# A nanobody against a Lactobacillus PadR family regulator

The starting design is a nanobody (VHH) that sits against a mostly helical surface of its target, a PadR family transcriptional regulator from Lactobacillus. All structures and outcomes here come from computational prediction, not from experiment.

Target sequence: MAIQIQTRLLEGTVLAFINQEDLYGYALTQQVQAVFNISESTIYPVLRRLKKEKYLVTYDEPFQGRNRRYYKITKAGKVELQIINAEWNEFKTKVDQVYRKKVNY

Starting nanobody: ELQLVESGGGLVQAGGSLTVSCAASGFTISSYTTGWSRQAPGKERELVAYILTSGTTIYEDTVKGRFTISRDNAKNTLYLQMNSLKPEDTAMYYCARRWGPGSSSTYWGQGTQVTVSG

Backbone model:
């Protein structure tokens, strides 16, 4: 069974892409899917939760006669991303330490 | 029953100090990332200070050097020591429980009001 990305890490991934630039939903989905094998049906609930928690806001911009809904990271979202990154690094360090000790040699 | 109960808020003069506390029940505080967020009237809730299960602390830039988060695991209580308070620190301060065993959702307390005059 392949290791699946945990929900908090997926939240961090979405925030990280949007922190780099404002993105509309389809563009974000394509960027996430380039890194992880996950579905749109998993990504959109994450966007909905991050917006509910005020880590993201939305705005509409005209594009080719239609409106595109862009996601923009908030100040709170940037701090959230910082916390998720710190939580990941501590988890990764613990796992790495165990593996290096058991496979040392 | 899971609860977060904040206390210690009040009115303080600019330049003053105040400690707010959060008594946790229904979970072990050291098993979760926990911390403080604040919300001023008409503004978004913002993260203030968080402490990871390891004890690593994260501070929002405008509070670094003025605020100190700590926990007392024996009392299952979280603290925020606030020094050099400014009027812009006026907000409702919320205790929060974050990442931990079986949970990816943030749980919030009811908040305690901190008002900085001057």
């Amino acid at each position: 069974m392949a290791i699946q990305i945990q929900t908090r890490l997926l939240e961090g991934t979405v925030l990280a892409f949007i922190n780099q630039e404002d993105l509309y939903g389809y563009a974000l989905t394509q960027q996430v899917q380039a890194v992880f094998n996950i579905s749109e049906s998993t990504i959109y609930p994450v966007l909905r939760r991050l917006k509910k928690e005020k880590y993201l806001v939305t705005y509409d911009e005209p594009f080719q006669g239609r409106n595109r809904r862009y996601y923009k990271i908030t100040k709170a979202g940037k701090v959230e991303l910082q916390i998720i990154n710190a939580e990941w690094n501590e988890f990764k360090t613990k796992v790495d330490q165990v593996y290096r000790k058991k496979v040392n040699y | 029953e899971l609860q977060l109960v904040e206390s210690g808020g009040g009115l303080v003069q600019a330049g003053g100090s105040l400690t707010v506390s959060c008594a946790a029940s229904g979970f072990t505080i050291s098993s979760y990332t926990t911390g403080w967020s604040r919300q001023a009237p008409g503004k978004e809730r913002e993260l203030v200070a968080y402490i990871l299960t390891s004890g690593t602390t994260i501070y929002e830039d405008t509070v670094k050097g003025r605020f100190t988060i700590s926990r007392d695991n024996a009392k299952n209580t979280l603290y925020l020591q606030m020094n050099s308070l400014k009027p812009e620190d006026t907000a409702m301060y919320y205790c929060a429980r974050r990442w931990g065993p079986g949970s990816s959702s943030t749980y919030w307390g009811q908040g305690t009001q901190v008002t900085v005059s001057g």

Residues are numbered sequentially along each chain, without an antibody numbering scheme. The binder's CDR2 lies along one target helix: Tyr50, Leu52 and Ile58 cover the stretch from target Gln82 to Glu90, while binder Ser54 and Thr56 hydrogen-bond to that glutamate. Framework Leu47 and Glu60 meet target Val79 and Lys75, respectively, and Thr33 in CDR1 hydrogen-bonds to target Glu87. In CDR3, Arg98 forms a salt bridge with target Glu80, and both it and Trp99 lie near target Arg8.

Each variant is built on the best design so far, called the reference, and compared with it. Swaps always name binder residues.

## The CDR2 face and the Arg8 edge

The first variant combines p.Tyr50Asp and p.Leu52Ala. Binder Tyr50 rests on target Ile83, and Leu52 lies across target Ala86, Glu87 and Glu90. Against the reference, predicted binding is weaker. The variant has no reliable placement on the target. Lost nonpolar contact and an added carboxylate near an acidic helix are both plausible causes, and the pair does not separate them.

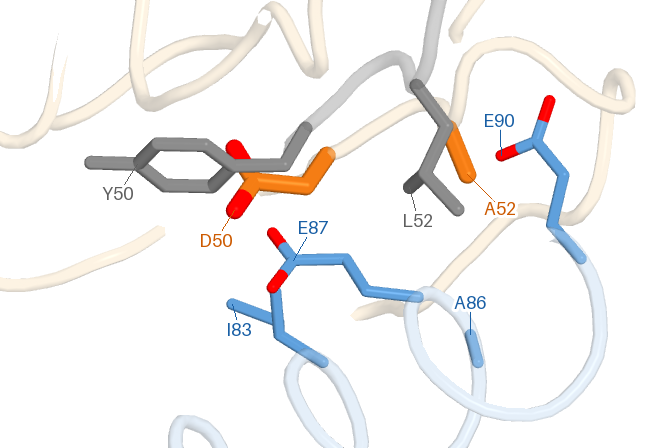
Swaps p.Tyr50Asp and p.Leu52Ala, with old side chains in gray, new ones in orange, and target Ile83, Ala86, Glu87 and Glu90 in blue. In every panel, a dashed line is a polar contact in that particular model; some don't hold up in repeat predictions, and the text doesn't count them.

In CDR3, p.Trp99Arg replaces an indole that leans on target Arg8. Predicted binding under this swap is impaired. The modelled complex is too uncertain to read, but a positive charge may be unwelcome where binder Arg98 and target Arg8 already sit close together.

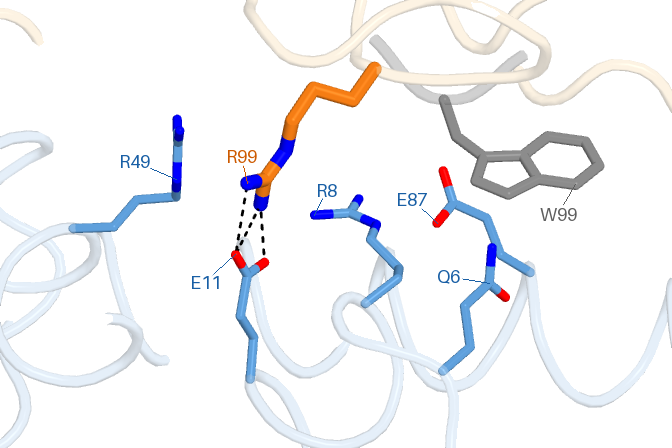
The p.Trp99Arg swap with target Gln6, Arg8, Glu11, Arg49 and Glu87.

## The CDR2 turn at target Glu90

The swap p.Ser54Gly removes a side chain that touches and hydrogen-bonds to target Glu90. The substitution enhances predicted affinity and is carried forward. Binder Gly54 now bonds to that glutamate through its backbone, as does Thr56. Binder Ile58 reaches target Ala86 and binder Glu44 pairs with target Lys54, while Ser104 in CDR3 loses a backbone bond to target Arg49. Glycine's flexibility probably helps the turn present its backbone amides to the carboxylate.

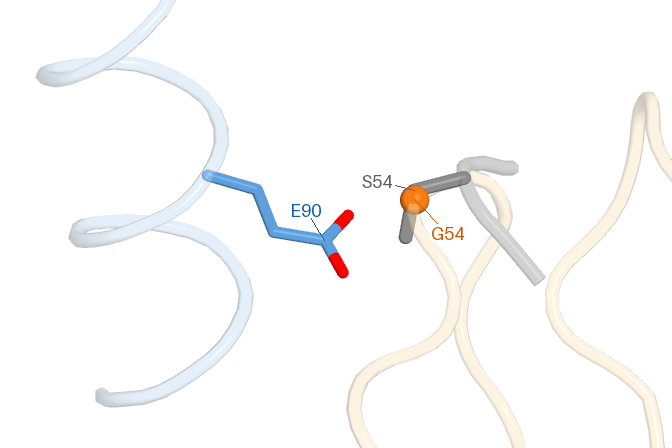
The p.Ser54Gly swap beside target Glu90.

Next door, p.Gly55Glu puts an acidic side chain on a residue that only grazes target Glu90. Predicted affinity for this variant goes down. The new glutamate makes equally little contact, so the contacts offer no explanation, though charge repulsion or a stiffer turn could be responsible.

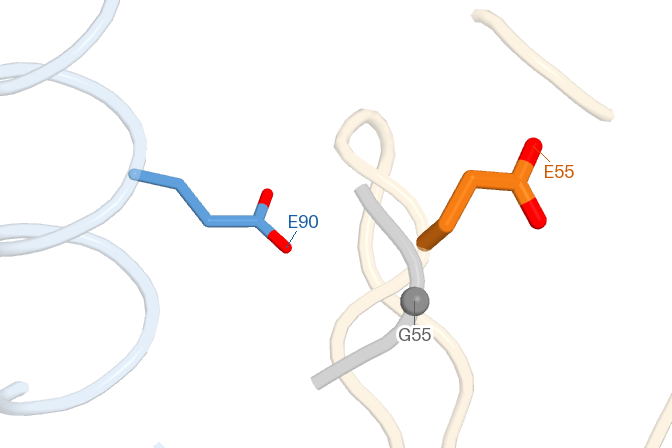
The p.Gly55Glu swap beside target Glu90.

Another variant joins p.Leu52Thr, p.Gly54Pro and p.Ile58Val. The leucine covers target Ala86, Glu87 and Glu90, the glycine bonds to Glu90, and the isoleucine touches target Gln82, Ile83 and Ala86. With these swaps, the binder is predicted to hold the target far less firmly. No dependable pose emerges. Proline is a reasonable suspect because it has no amide hydrogen to donate, but its effect is not isolated.

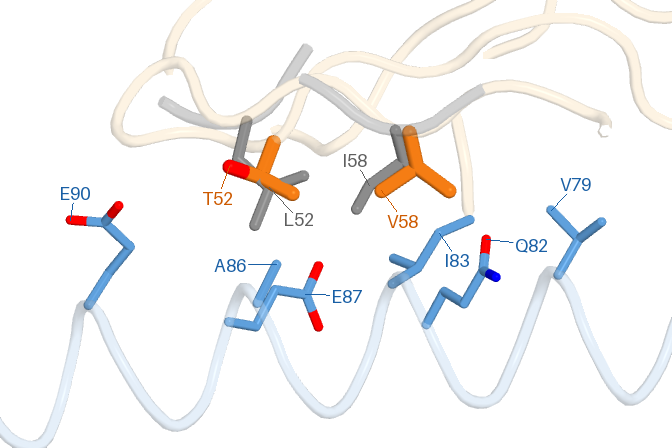
Swaps p.Leu52Thr and p.Ile58Val with target Val79, Gln82, Ile83, Ala86, Glu87 and Glu90.

The swap p.Gly54Asn adds a polar side chain where the binder's backbone bonds to target Glu90. If we introduce it, we see looser binding in the prediction. Asn54 keeps that bond and binder Thr53 gains bonds to the same glutamate, but binder Thr56 loses its own, and the salt bridge to target Lys54 disappears. A side chain here seems to shift the turn into a less favorable arrangement.

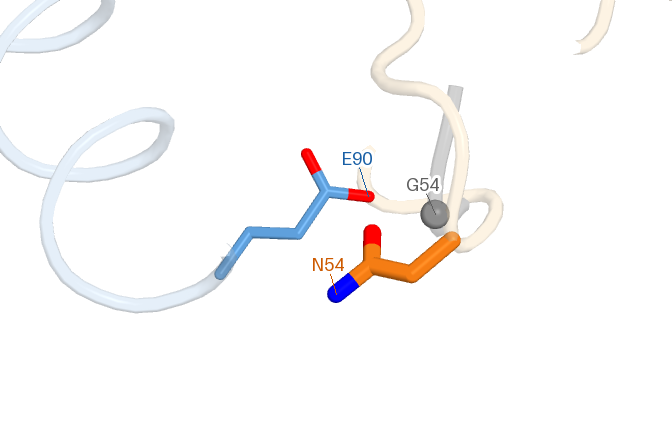
The p.Gly54Asn swap beside target Glu90.

## The CDR2 strand at target Gln82

On its own, p.Ile58Val shortens a side chain lying against target Gln82, Ile83 and Ala86. Against the reference, computed binding is stronger, and this variant takes its place. Valine keeps target Gln82 and Ile83 and gives up Ala86. The contacts do not account for the gain, although a smaller branched residue may seat more easily. The result suggests that valine was not what hurt the earlier triple swap.

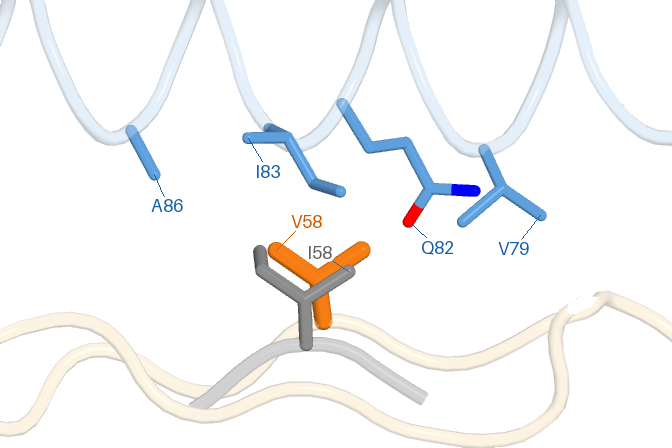
The p.Ile58Val swap with target Val79, Gln82, Ile83 and Ala86.

The swap p.Tyr59Gln removes the ring from a residue whose backbone hydrogen-bonds to target Gln82. Predicted binding is preserved, and the reference stays. The new glutamine only brushes target Gln82, suggesting that neither the ring nor that bond contributes much.

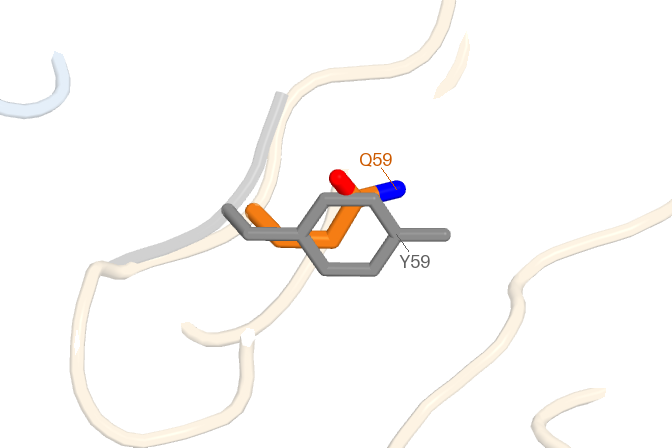
The p.Tyr59Gln swap, with no target residue near enough to draw.

At the same position, p.Tyr59His exchanges the tyrosine, with its backbone bond to target Gln82, for a smaller aromatic residue. The substitution is about neutral for predicted affinity and is not kept. Histidine also makes only marginal contact, which again points to a tolerant position.

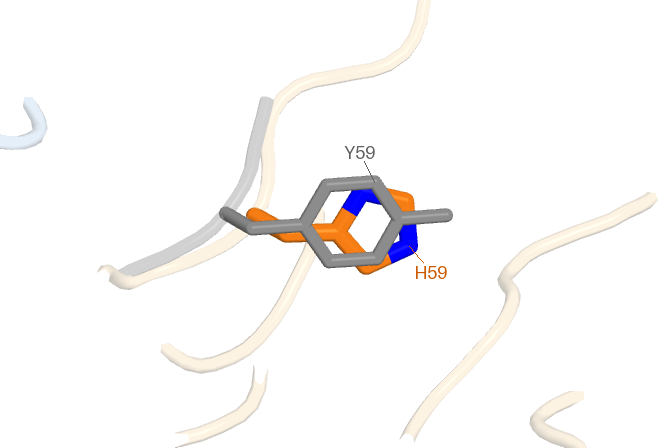
The p.Tyr59His swap, with no target residue near enough to draw.

## CDR3 and the patch around target Tyr55

The next variant pairs p.Gly102Tyr with p.Thr106Asp. The glycine scarcely reaches target Glu53 and Tyr55, and the threonine has no stable target contact. Predicted affinity goes up, and both swaps enter the reference. Binder Tyr102 nestles among target Glu11, Arg49, Glu53 and Tyr55 and hydrogen-bonds to Glu11. Its neighbors Pro101 and Ser103 gain hydrogen bonds to target Arg8 and Tyr55, respectively, although binder Glu46 loses a salt bridge to target Lys75. Tyrosine suits such a patch, offering a broad ring and a polar tip. It is the likelier contributor, since Asp106 stays off the target, but neither swap is tested alone.

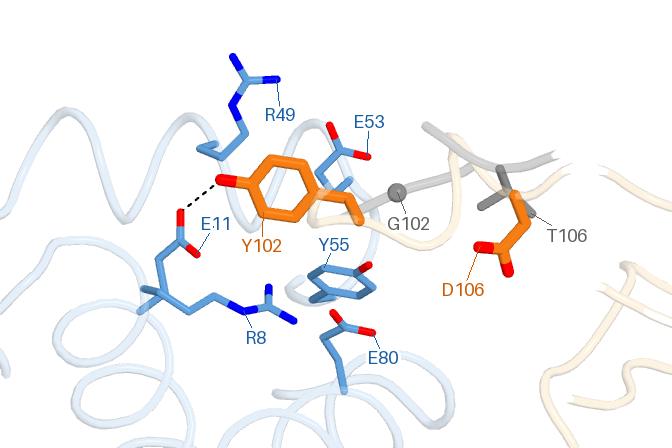
Swaps p.Gly102Tyr and p.Thr106Asp with target Arg8, Glu11, Arg49, Glu53, Tyr55 and Glu80.

The swaps p.Thr33Met, p.Trp99Thr and p.Ser103Leu come together. In this reference, binder Thr33 and Trp99 no longer touch the target consistently, while Ser103 bonds to target Tyr55 through both backbone and side chain. With these swaps, the binder is expected to hold the target about as firmly, and none is retained. Met33 reaches target Ile83, and Thr99 stays clear. Leu103 keeps the backbone bond and lies against target Tyr55, which binder Tyr102 stops covering. Gains and losses may simply cancel.

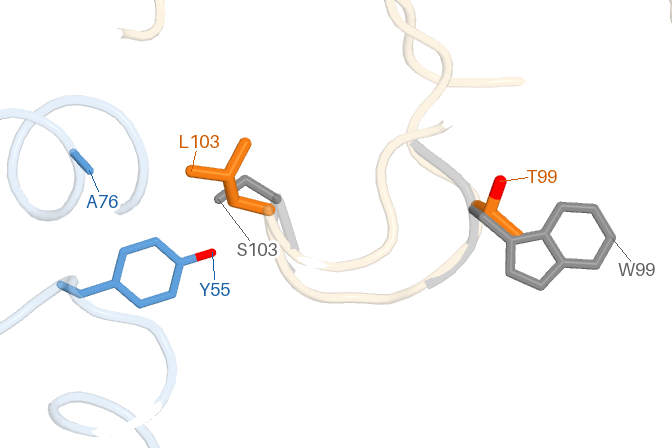
Swaps p.Ser103Leu and p.Trp99Thr with target Tyr55 and Ala76.

## Across the CDR2 and CDR3 contacts

In CDR2, p.Thr56Lys replaces a residue that touches target Ala86 and bonds to Glu90 through both hydroxyl and backbone. Modelled binding under this swap is impaired. Lysine keeps the Ala86 contact but forms no salt bridge, and binder Thr53 picks up a bond to target Glu90. Threonine's short, well-placed hydrogen bonds apparently matter more than a complementary charge.

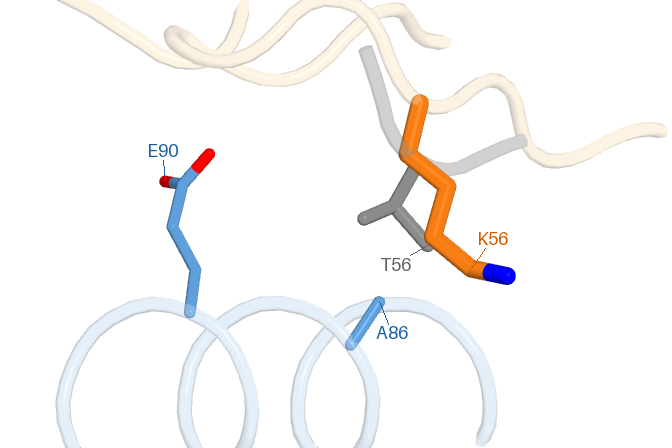
The p.Thr56Lys swap with target Ala86 and Glu90.

In CDR3, p.Ser104Tyr enlarges a residue that hydrogen-bonds to target Glu53. The substitution reduces predicted affinity. The new ring rests on target Arg49 and the serine's bond is gone. Binder Tyr102 also loses target Glu11, and Pro101 loses its bond to target Arg8. Although the salt bridge from binder Glu46 to target Lys75 returns, the added bulk probably unseats the loop.

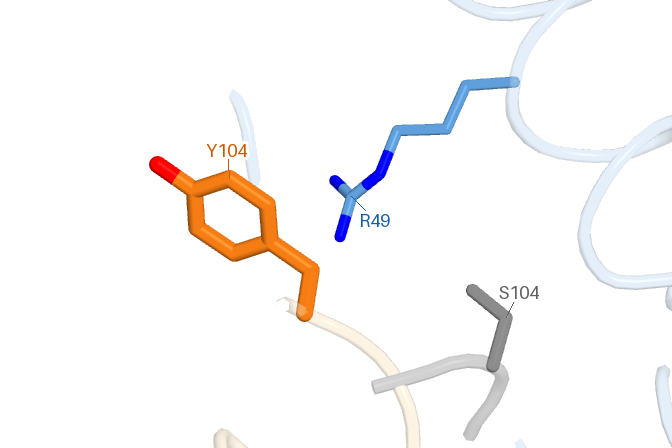
The p.Ser104Tyr swap beside target Arg49, with the old binder laid onto the new pose.

A variant spanning both loops carries p.Leu52Asp, p.Tyr59Lys and p.Ser104Arg. The leucine covers target Ala86, Glu87 and Glu90, while the tyrosine's backbone bonds to target Gln82 and the serine to target Glu53. If we introduce all three, we see far looser predicted binding. The binder cannot be placed with confidence. Aspartate facing the target's glutamates is a likely source of repulsion, though the other swaps may share the blame.

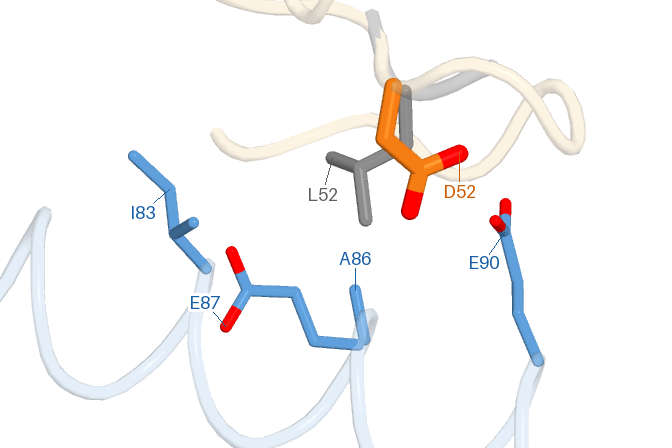
The p.Leu52Asp swap, laid onto the earlier design's pose, with target Ile83, Ala86, Glu87 and Glu90.

Another combination is p.Thr34Met, p.Tyr59Phe and p.Trp99Asp. Of the old residues, only Tyr59 has a consistent contact, its backbone bond to target Gln82. Predicted affinity goes up, and all three swaps are carried forward. Phe59 keeps that bond, while Met34 and Asp99 make no lasting contact. Elsewhere, binder Tyr50 reaches target Val79 and binder Gly55 adds a backbone bond to target Glu90. The effect looks indirect and cannot be assigned to one swap. Asp99 might ease the positive charge around target Arg8, which would fit the poorer result with arginine and the unchanged result for the threonine-containing variant.

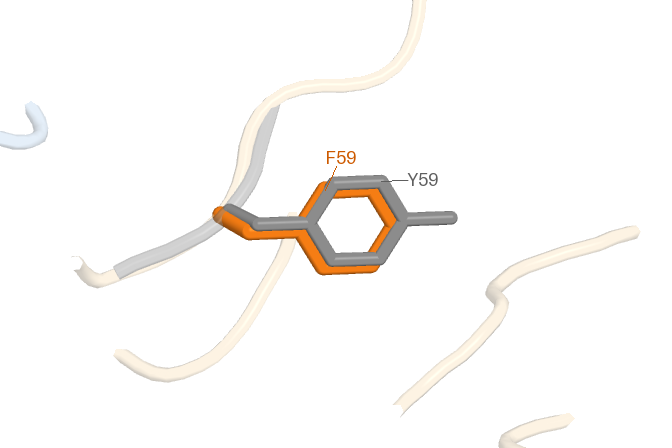
The p.Tyr59Phe swap, with no target residue near enough to draw.

The next set is p.Val58Asn, p.Phe59Gln and p.Ser103Arg. The valine sits on target Gln82 and Ile83, the phenylalanine's backbone bonds to Gln82, and the serine bonds to target Tyr55. With these swaps, the modelled binder holds the target far less firmly. Asn58 and Gln59 hardly reach the helix, and binder Leu47, Tyr50 and Thr56 each lose some packing. Arg103 keeps a backbone bond to target Tyr55 and adds a bond to the backbone of target Glu53. Because glutamine at binder position 59 was tolerated earlier, suspicion falls on the other swaps, particularly the loss of nonpolar Val58.

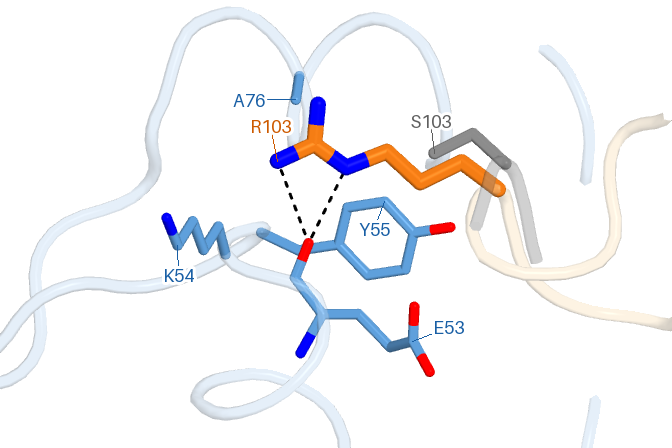
The p.Ser103Arg swap with target Glu53, Lys54, Tyr55 and Ala76.

The single swap p.Leu52Arg puts a positive charge where leucine lies across target Ala86, Glu87 and Glu90. Against the reference, predicted binding is weaker. Arginine forms salt bridges with both glutamates, yet binder Gly54, Gly55 and Thr56 all lose their backbone bonds to target Glu90. It probably competes with the turn for the same carboxylate.

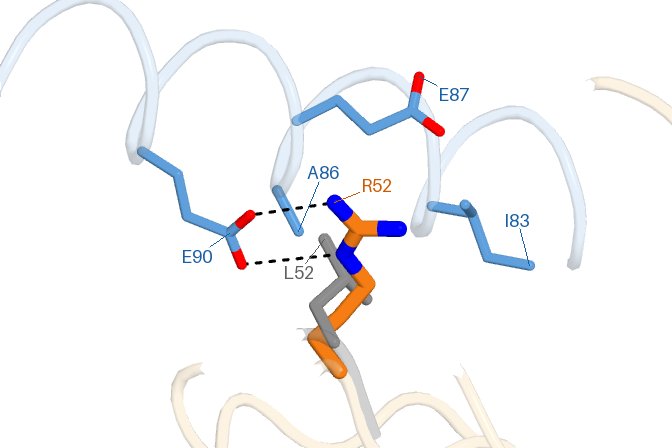
The p.Leu52Arg swap with target Ile83, Ala86, Glu87 and Glu90.

The pair p.Gly54Ser and p.Tyr102Gly restores two starting residues. The glycine's backbone bonds to target Glu90, and the tyrosine sits among target Glu11, Arg49, Glu53 and Tyr55. If we introduce both, we see looser computed binding. Ser54 touches target Glu90 without bonding to it, binder Gly55 and Thr56 lose their backbone bonds there, and Gly102 only skims the surface. Both sites plausibly contribute, in line with the earlier swaps in the opposite direction.

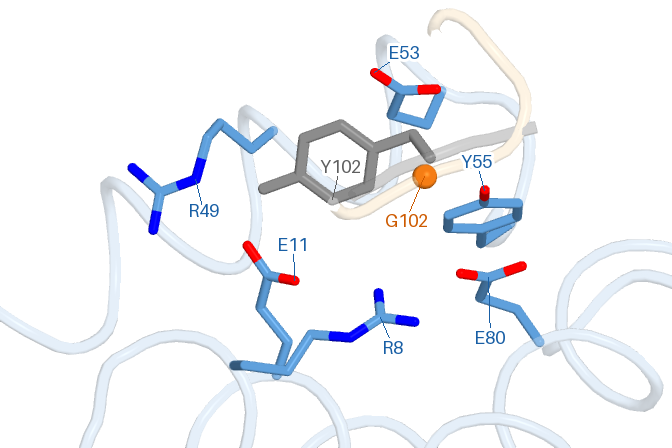
The p.Tyr102Gly swap with target Arg8, Glu11, Arg49, Glu53, Tyr55 and Glu80.

## The whole interface

The best design carries p.Thr34Met, p.Ser54Gly, p.Ile58Val, p.Tyr59Phe, p.Trp99Asp, p.Gly102Tyr and p.Thr106Asp. Its predicted binding is far better than that of the start, and its interface is modelled with confidence.

Final nanobody: ELQLVESGGGLVQAGGSLTVSCAASGFTISSYTMGWSRQAPGKERELVAYILTGGTTVFEDTVKGRFTISRDNAKNTLYLQMNSLKPEDTAMYYCARRDGPYSSSDYWGQGTQVTVSG

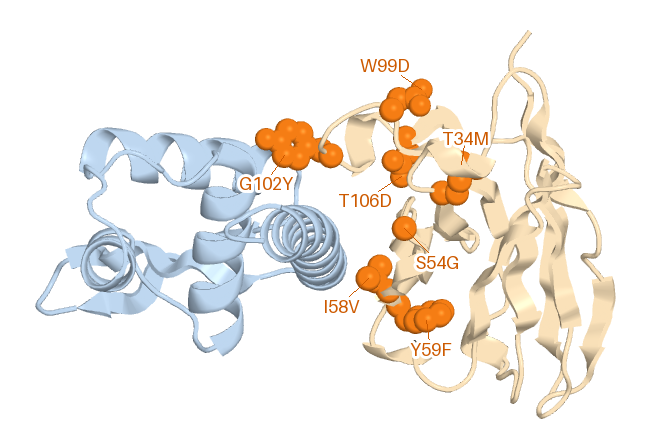
The final complex, with the target in pale blue, the binder in pale orange, and side chains that differ from the start as orange spheres.

The predictions favor a binder that covers the target helix from Ala76 to Glu90 with largely nonpolar side chains: Leu47, Tyr50, Leu52 and a compact Val58. Target Glu90 is best met by the backbone of binder Gly54, Gly55 and Thr56, together with the threonine's hydroxyl. In CDR3, the favored arrangement has Tyr102 among target Glu11, Arg49, Glu53 and Tyr55, a small Ser104 bonding to target Glu53, and Arg98 paired with target Glu80. Binder position 59 accepts several side chains.

The same predictions argue against side chains at binder positions 54 and 55, bulk at 104, arginine at 99 and, less certainly, acidic residues at 50 or 52 and a polar one at 58. Although this end of the target helix is acidic, arginine at binder position 52 and lysine at 56 both fare worse than the neutral residues that leave the turn's hydrogen bonds to target Glu90 intact.